User: What surface does this nanobody cover on its target, a sulfotransferase family protein from a Gammaproteobacteria bacterium?

Target: MSSSKIIRLGKDWTTFSFVRNPWSRLASTFRQKVNEDFASKKMVNGVYKGFRDYGIPIHSNMKFEEFCEVVCDIPDSKTDKHLRSQSSFVIRNGAPIVSFIGKVETMERDWKSLMDMVGLDFKLAHLNHTCHQHYSSYFTDKSLINLVGDRYAEDVHYFNYDFSTDEVIFQTDTLGPVMDDYWHSTDT

Starting nanobody: QVQLQESGGGLVQAGGSLRLSCAASGNTFSYYPQGWYRQAPGKEREFVASINNNDRALYADSVKGRFTISRDNAKNTVYLQMNSLKPEDTAVYYCAVDRATGGTYIPVRTYWGQGTQVTVSS

Predicted structure:
């Protein structure tokens, strides 16, 4: 998740965003956007077309460590939205610019909090989910953990994340609101 | 409600040091990140430094290596140690906090202090 979302709440609009652990987010991006086996109109030679459009030197057989070294060297102003710090979308001059920030890791709790805040009762739907290894399995040494943590230091700081080995996370990328006419996602 | 009081500003020659303090009063549990901002005449308020609930610090590039943010939870006070001061650091310095609840960052309102003047003469 990398963009603010807007929902109409009666006569008013409320902006909100959901953010993800930056290590988990980068591992998920690698898994989905650098994949020889995934055929899609948005993929070119196993790499998400948006990375090519930004001139990012990524190839489909790249190892995760090399991917991290390449993308962590590119500043937010010169990279694709999937690689930008999440803070760049929701923090301006050290302060939040949206009304609510929730976490993907606690999506159901935080969605309920958002709904309570705005006086609505839109439901989340579990359309699909997949089981995959915890993101820590991608990080083979401390220097890689530190590289990614330093690159996304604002996400770590503002959203109070840490690198953790203690969770098995079932993928919830398809979790979303049931009421599409109230929901417009800019996250791809 | 939260009240923030900055102190420690003043006039200092370039190369000198100052230590700013921000004392918080009222109901301050669940408030973070805590940070320092500054505003020079005719410029927008800009971020200087912030400390999160895990005592991790974030700094603007212009102050890295010269400024250090720290916190004393027993005194409900955040400090900004400013070393190697430059005329470009001249500004009103503000302390601020955001609300956080249950590990979820739900910004309802950023609270600001009244500011303390720092003037660095060449």
């Amino acid at each position: 998740m990398s963009s603010s979302k807007i929902i109409r709440l009666g006569k008013d609009w409320t902006t909100f965003s959901f953010v993800r652990n930056p290590w988990s987010r980068l591992a998920s991006t690698f898994r989905q956007k650098v994949n020889e086996d995934f055929a899609s109109k948005k993929m070119v030679n196993g790499v998400y077309k948006g990375f090519r459009d930004y001139g990012i030197p990524i190839h489909s057989n790249m190892k995760f460590e090399e991917f991290c070294e390449v993308v962590c060297d590119i500043p937010d102003s010169k990279t694709d939205k999937h690689l930008r710090s999440q803070s760049s979308f929701v923090i301006r001059n050290g302060a939040p610019i949206v009304s609510f920030i929730g976490k993907v890791e606690t999506m159901e709790r935080d969605w309920k909090s958002l709904m309570d805040m705005v006086g609505l009762d839109f439901k989340l739907a579990h359309l699909n989910h997949t089981c995959h290894q915890h993101y820590s399995s991608y990080f083979t040494d401390k220097s890689l953990i530190n590289l990614v943590g330093d690159r996304y230091a604002e996400d770590v700081h503002y959203f109070n994340y840490d690198f953790s080995t203690d969770e098995v996370i079932f993928q919830t990328d398809t979790l979303g609101p049931v009421m599409d006419d109230y929901w417009h996602s800019t996250d791809t | 409600q939260v009240q923030l009081q900055e102190s420690g500003g003043g006039l200092v020659q370039a190369g000198g040091s100052l230590r700013l303090s921000c004392a918080a009063s009222g109901n301050t549990f669940s408030y973070y990140p805590q940070g320092w901002y500054r505003q020079a005449p005719g410029k927008e308020r800009e971020f200087v430094a912030s400390i999160n609930n895990n005592d991790r610090a974030l700094y603007a590039d212009s102050v890295k290596g010269r400024f250090t943010i720290s916190r004393d939870n027993a005194k409900n006070t955040v400090y900004l140690q400013m070393n190697s001061l430059k005329p470009e650091d001249t500004a009103v310095y503000y302390c601020a906090v955001d609300r956080a609840t249950g590990g979820t960052y739900i910004p309802v309102r950023t609270y600001w202090g009244q500011g303390t003047q720092v003037t660095v003469s060449s």

Expert: It covers a loop and strand from target N93 to I101, helix residues R109 and D110, and a patch around H157 and Y158. Numbering is sequential along each chain, not by an antibody scheme. Every structure and outcome here is computed, with no binding measured.

User: The first trial is Y32→L + N52→Y. Binder Y32, in CDR1, rests against target N160, while N52, in CDR2, lies against target H157 and hydrogen-bonds to its backbone. Does the variant at least match the start?

Expert: No, it is predicted to fall short. It has no reliable placement on the target, so new contacts are unknown. Tyrosine may be too bulky to replace asparagine's short hydrogen bond, but either swap could be responsible.

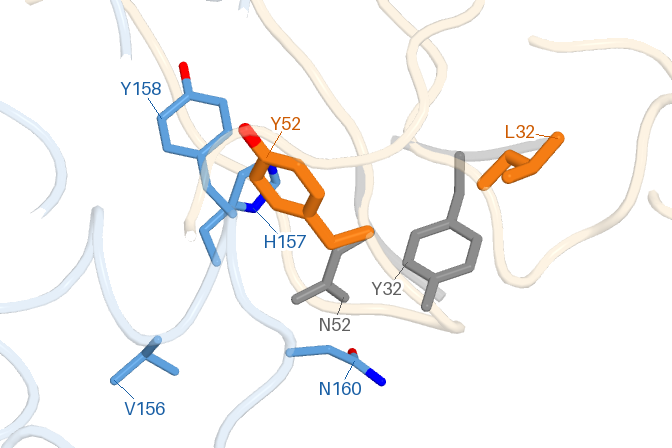
Y32→L + N52→Y overlaid on the earlier pose near target H157 and N160, with old side chains gray, new ones orange and target residues blue. Each close-up shows one of several predicted models, with close polar atoms joined by dashes; the text goes by what most predictions agree on, which may be fewer bonds.

User: Binder S50, in CDR2, hydrogen-bonds to target H157, and D98, in CDR3, leans on target P96. With S50→A + D98→P, do we lose affinity?

Expert: Yes, predicted affinity falls, and the binding position is uncertain. Alanine lacks serine's hydroxyl and proline restricts the backbone, so both are plausible causes.

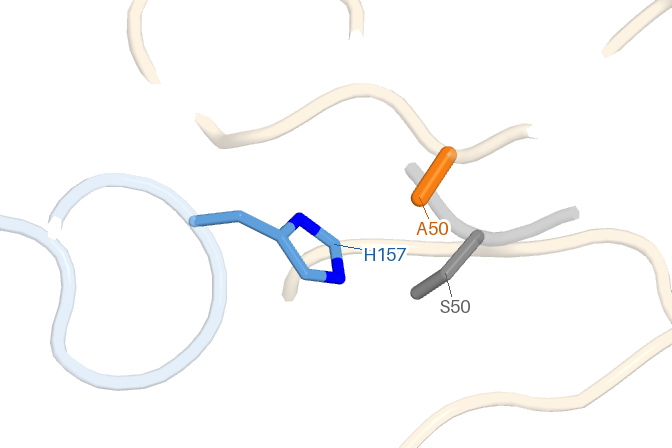
S50→A beside target H157.

User: Binder N54 hydrogen-bonds to target N160 and D162. Y105 contacts target P96 and I101, pairing backbones with the latter. Does N54→P + Y105→T reduce affinity?

Expert: Yes, the model expects a reduction and finds no dependable pose. Proline cannot donate hydrogen bonds, and threonine probably covers less nonpolar surface than tyrosine's ring.

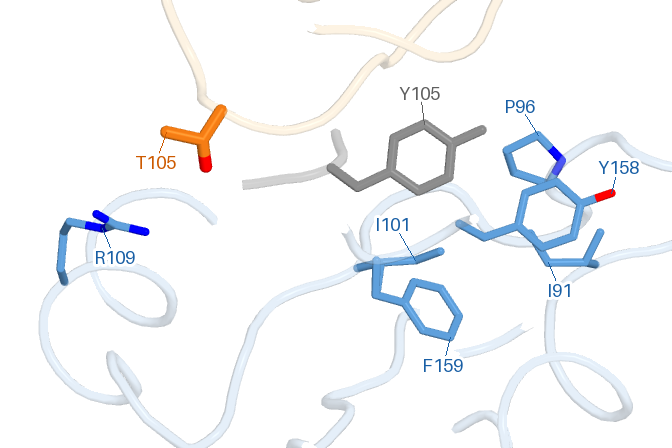
Y105→T overlaid on the earlier pose near target P96, I101 and Y158.

User: Is I51→Y + N52→T favourable? Binder I51 only grazes target H157, whose backbone N52 bonds to.

Expert: No, it is predicted to be unfavourable, with the complex left undefined. Threonine is polar but may not reach as asparagine does, and the larger residue at 51 could disturb CDR2.

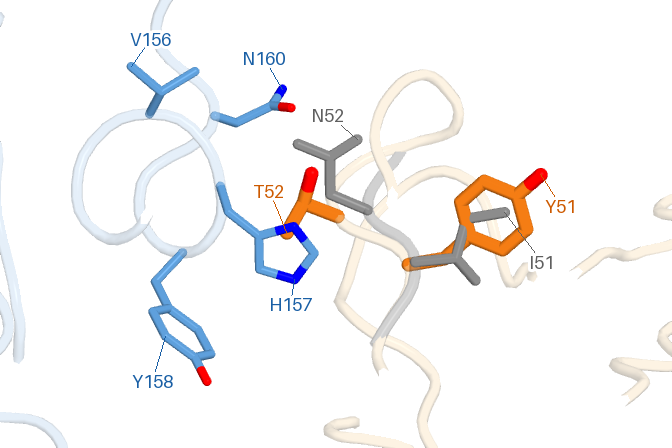
I51→Y + N52→T overlaid on the earlier pose near target V156 and H157.

User: Binder L58 nestles against target E154, H157 and Y158, and N54 bonds to target N160 and D162. Is the target bound less tightly after N54→D + L58→F?

Expert: Yes, less tightly in the prediction, and no clear pose emerges. Aspartate could repel target D162, while phenylalanine may not fit leucine's space.

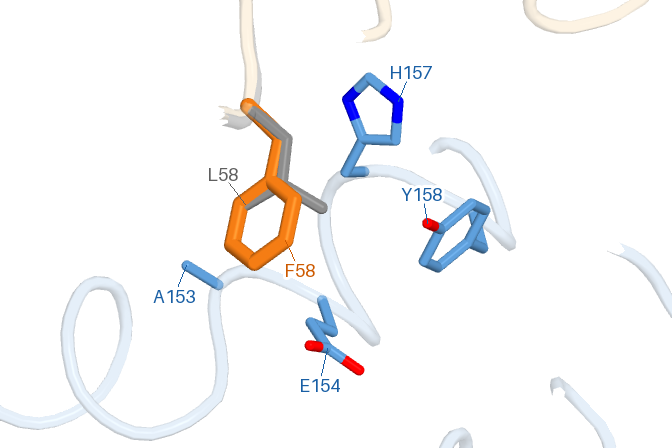
L58→F overlaid on the earlier pose near target E154, H157 and Y158.

User: Is I51→N + L58→F a downgrade? Both binder positions meet target H157, though I51 only lightly.

Expert: Yes, a predicted downgrade, again without a trustworthy placement. The repeat casts suspicion on phenylalanine, but isoleucine 51 usually faces a nanobody's core, where asparagine would sit poorly.

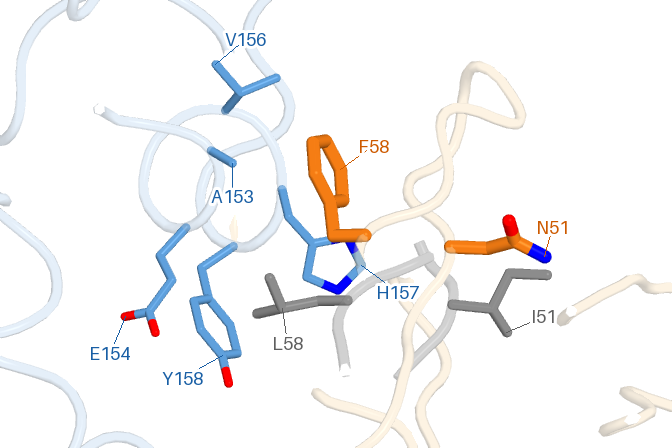
I51→N + L58→F near target E154, H157 and Y158.

User: Binder N52 bonds to target H157's backbone, and N53 brushes target N160. Does N52→H + N53→T hold its own against the start?

Expert: No, it is expected to bind less well, and its pose is unresolved. Histidine can hydrogen-bond, so shape may matter at 52 as well as polarity, although N53→T could contribute.

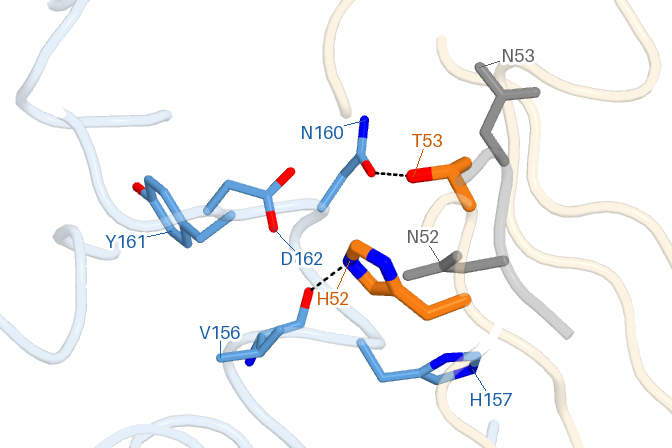
N52→H + N53→T near target H157 and N160.

User: Does S50→A + D98→Q cost affinity? These binder positions meet target H157 and P96, respectively.

Expert: Yes, computed affinity drops, with no settled pose. Glutamine spares the backbone proline's constraint yet the pair still loses, which hints at the missing serine hydroxyl without isolating it.

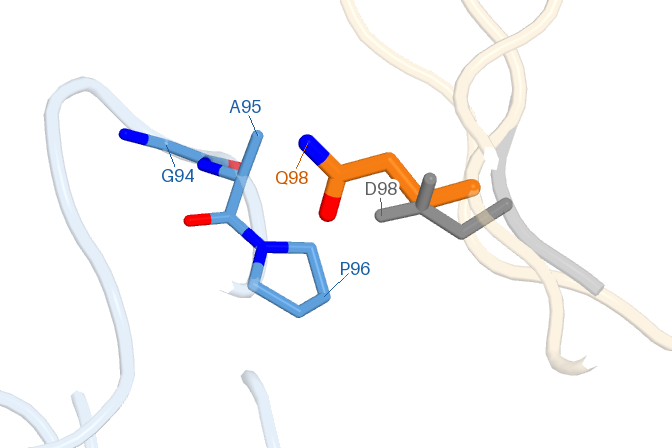
D98→Q overlaid on the earlier pose near target G94, A95 and P96.

User: Binder R56, in CDR2, lies against target V156 and forms a salt bridge with D162. P107, in CDR3, skims target S99 and F100. Does R56→N + P107→L weaken binding?

Expert: No, predicted binding is far stronger, making this the best design so far. Binder N56 hydrogen-bonds to target H157 through both backbone and side chain, and L107 reaches target M117. The salt bridge goes, as does binder Y32's contact with target N160. A short amide seems to suit the histidine, and leucine the nonpolar methionine, but the credit cannot be divided.

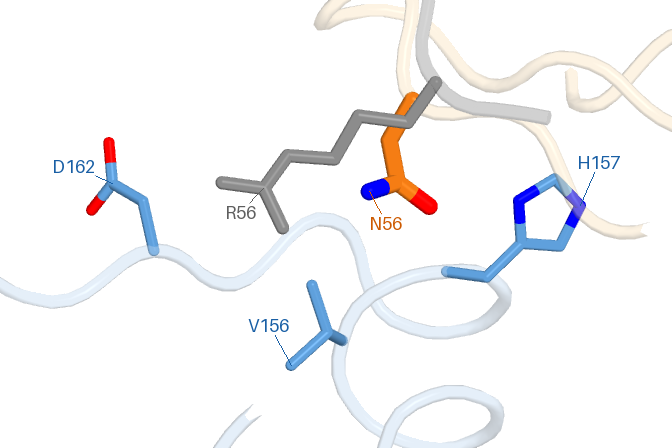
R56→N near target V156, H157 and D162.

User: On that design, binder I106 lightly touches target S99 and F100, and L107 meets target M117. Is I106→D + L107→Y a helpful change?

Expert: No, it is predicted to be very harmful, and the binder cannot be placed with confidence. A charge beside target F100 is probably costly, and tyrosine may crowd M117.

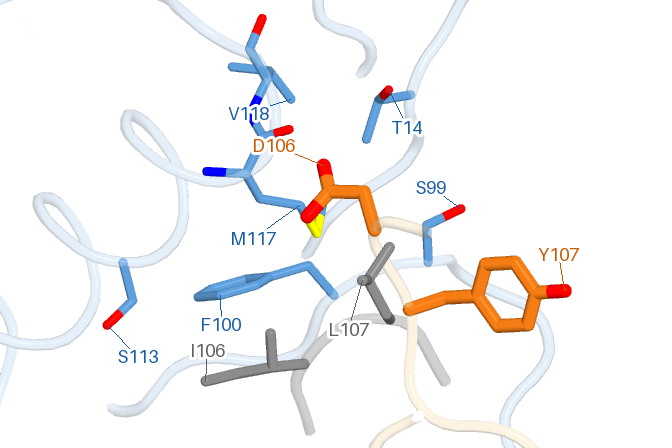
I106→D + L107→Y overlaid on the earlier pose near target F100 and M117.

User: Binder P33 just reaches target Y158, and S50 bonds to target H157. Does P33→I + S50→D loosen the grip?

Expert: Yes, greatly, according to the model, which offers no firm pose. Aspartate could in principle bond to histidine, but it may be too large here or repelled by nearby target E154. The CDR1 swap may also contribute.

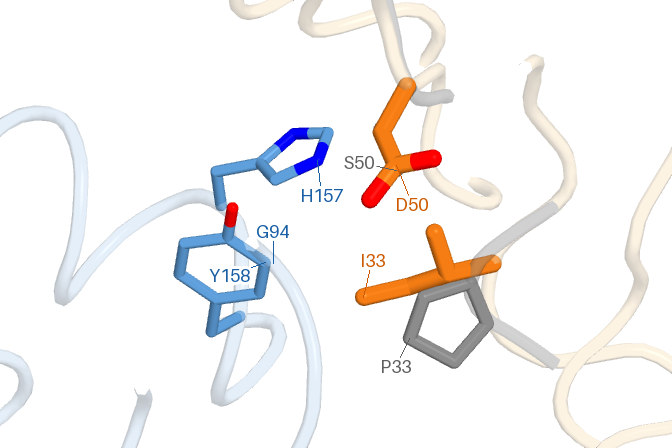
P33→I + S50→D near target H157 and Y158.

User: Is S50→A + Y105→H a step down? Binder S50 bonds to target H157, and Y105 now has only faint contact with target F100 and I101.

Expert: Yes, a large predicted step down, with the pose in doubt. The serine hydroxyl is absent again, and histidine may be too small and polar for tyrosine's surroundings.

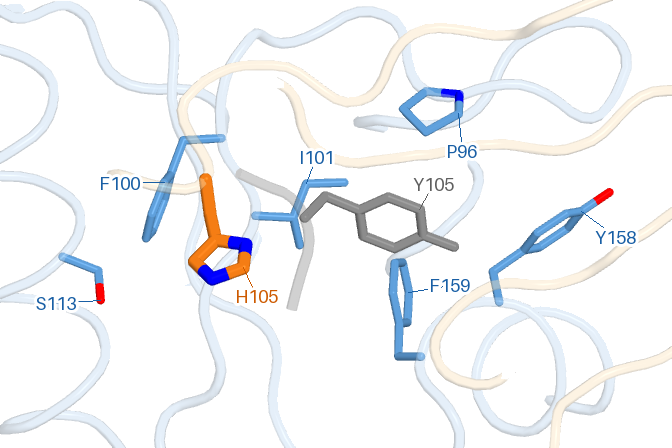
Y105→H overlaid on the earlier pose near target P96, F100 and I101.

User: Binder N52 now bonds to target N160 and the backbones of V156 and H157, while G103 has no steady contact. Does N52→Y + G103→R equal the best design so far?

Expert: No, it is predicted to fall far short, and no convincing complex forms in the model. Tyrosine probably cannot reproduce those bonds, and arginine may restrict a bend that glycine allows.

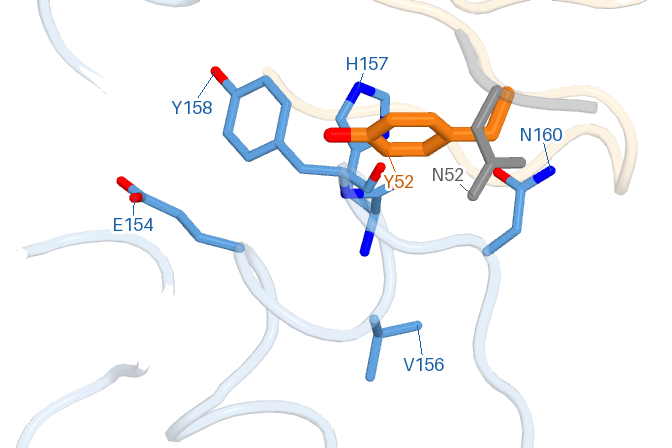
N52→Y overlaid on the earlier pose near target V156, H157 and N160.

User: Binder S50 and L58 both meet target H157, with L58 also against E154 and Y158. Do we lose affinity with S50→A + L58→P?

Expert: Yes, the expected loss is large and the placement unreliable. Two contacts with the same histidine change at once, and proline may distort the binder's strand.

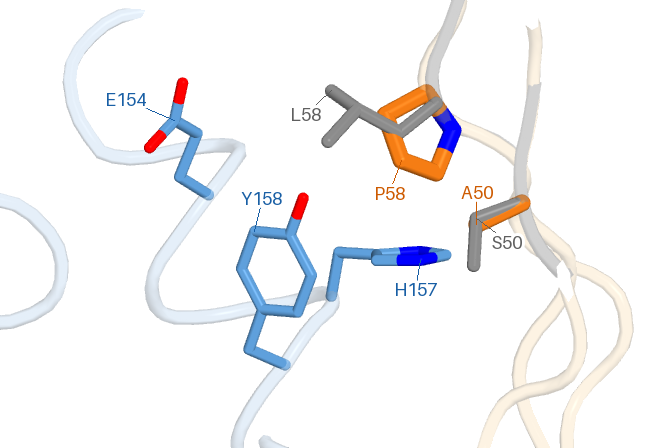
S50→A + L58→P overlaid on the earlier pose near target E154, H157 and Y158.

User: Binder D98 now grazes target P96, and I106 skims target S99 and F100. Does D98→L + I106→R lower affinity?

Expert: Yes, it lowers predicted affinity. Binder L98 settles against target P96 and R106 against target F100, but binder L107 loses target M117. The closer contacts may come with a CDR3 shift that costs more than they add.

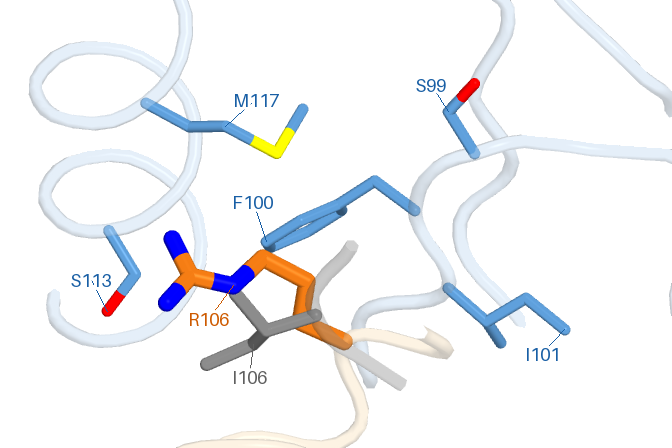
I106→R near target S99, F100 and M117.

User: Binder A57 brushes target H157, and T104 hydrogen-bonds to target R109. Is A57→T + T104→V favourable?

Expert: Yes, it is predicted to be favourable and becomes the best design so far. Binder T57 still only brushes H157, while V104 gives up the hydrogen bond and lies against target K103 and D110. Valine keeps threonine's shape and may suit the carbon portions of those side chains. The contacts change more at 104, but neither swap is tested alone.

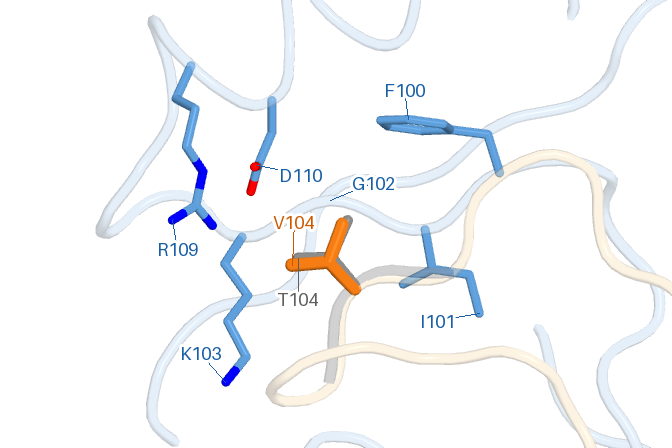
T104→V near target K103, R109 and D110.

User: On this design, binder P33 lightly meets target H157 and Y158, and binder A100 has no lasting contact. Is the target held less tightly after P33→I + A100→F?

Expert: Yes, the modelled hold is weaker. Binder I33 presses against target Y158, but the new phenylalanine finds no steady partner. Binder S50 loses its snug fit against target H157, and binder G102 and V104 both lose target K103, suggesting that the loops shift.

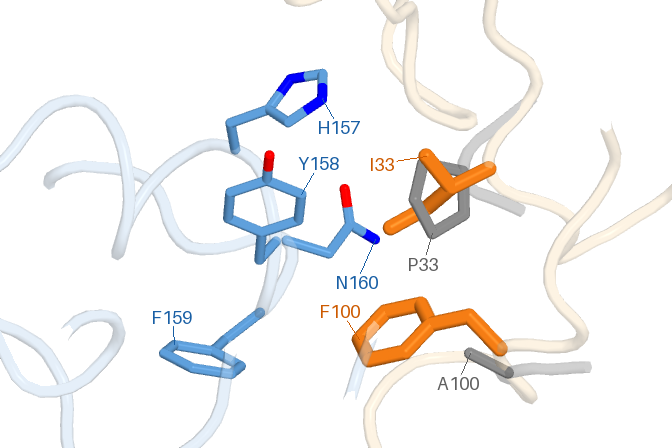
P33→I + A100→F near target H157 and Y158.

User: Binder G103 skirts target I101, K103 and Y158 through N160, and I106 rests on target F100. Should G103→N + I106→L count as a downgrade?

Expert: Yes, a large one in the prediction. Binder N103 contacts target K103 and L106 keeps target F100, but binder G102 loses its backbone hydrogen bond to K103. Glycine's flexibility may permit that bond, though the contacts alone hardly explain so big a drop.

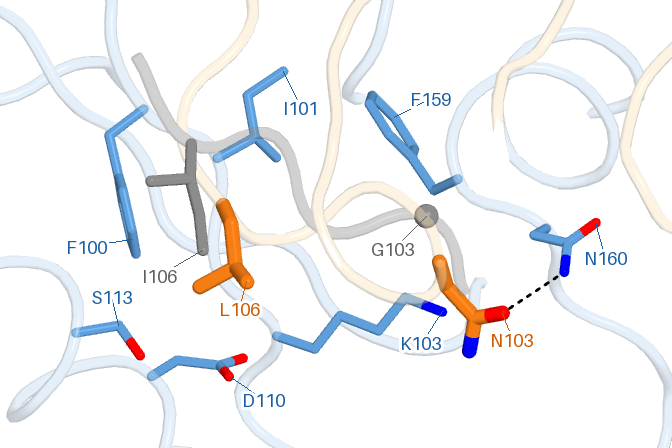
G103→N + I106→L near target F100 and K103.

User: Which design is best overall?

Expert: The one carrying R56→N + A57→T + T104→V + P107→L. It is predicted to bind far better than the start, with a confidently modelled interface.

Final nanobody: QVQLQESGGGLVQAGGSLRLSCAASGNTFSYYPQGWYRQAPGKEREFVASINNNDNTLYADSVKGRFTISRDNAKNTVYLQMNSLKPEDTAVYYCAVDRATGGVYILVRTYWGQGTQVTVSS

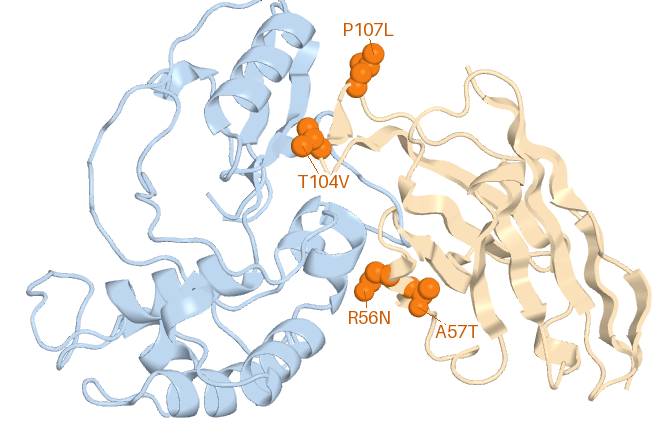
The final complex, with the target pale blue, the binder pale orange and side chains that differ from the start as orange spheres.

User: What does this target want from a binder?

Expert: The predictions favor small polar side chains around target H157: binder S50, N52 and N56 all hydrogen-bond to it, with L58 covering E154, H157 and Y158 alongside.

They also favor a largely nonpolar CDR3 segment that pairs with the target's backbone. Binder V104 meets target K103 and D110, Y105 meets P96 and I101, I106 meets F100, L107 meets M117, and V108 meets P96 and S99. Backbone bonds link binder Y105 to target I101, L107 and V108 to target S99, and G102 to target K103. Framework residues Y37, R45 and F47, never varied, hold the target's N93 and G94 loop.

The predictions argue against replacing binder S50, N52, L58, G103, Y105 or I106, particularly with rings at 52 and 58 or charges at 50 and 106. Every swap comes paired, so these are patterns rather than isolated effects. They also caution against adding a contact at the expense of those with target H157, K103 or M117.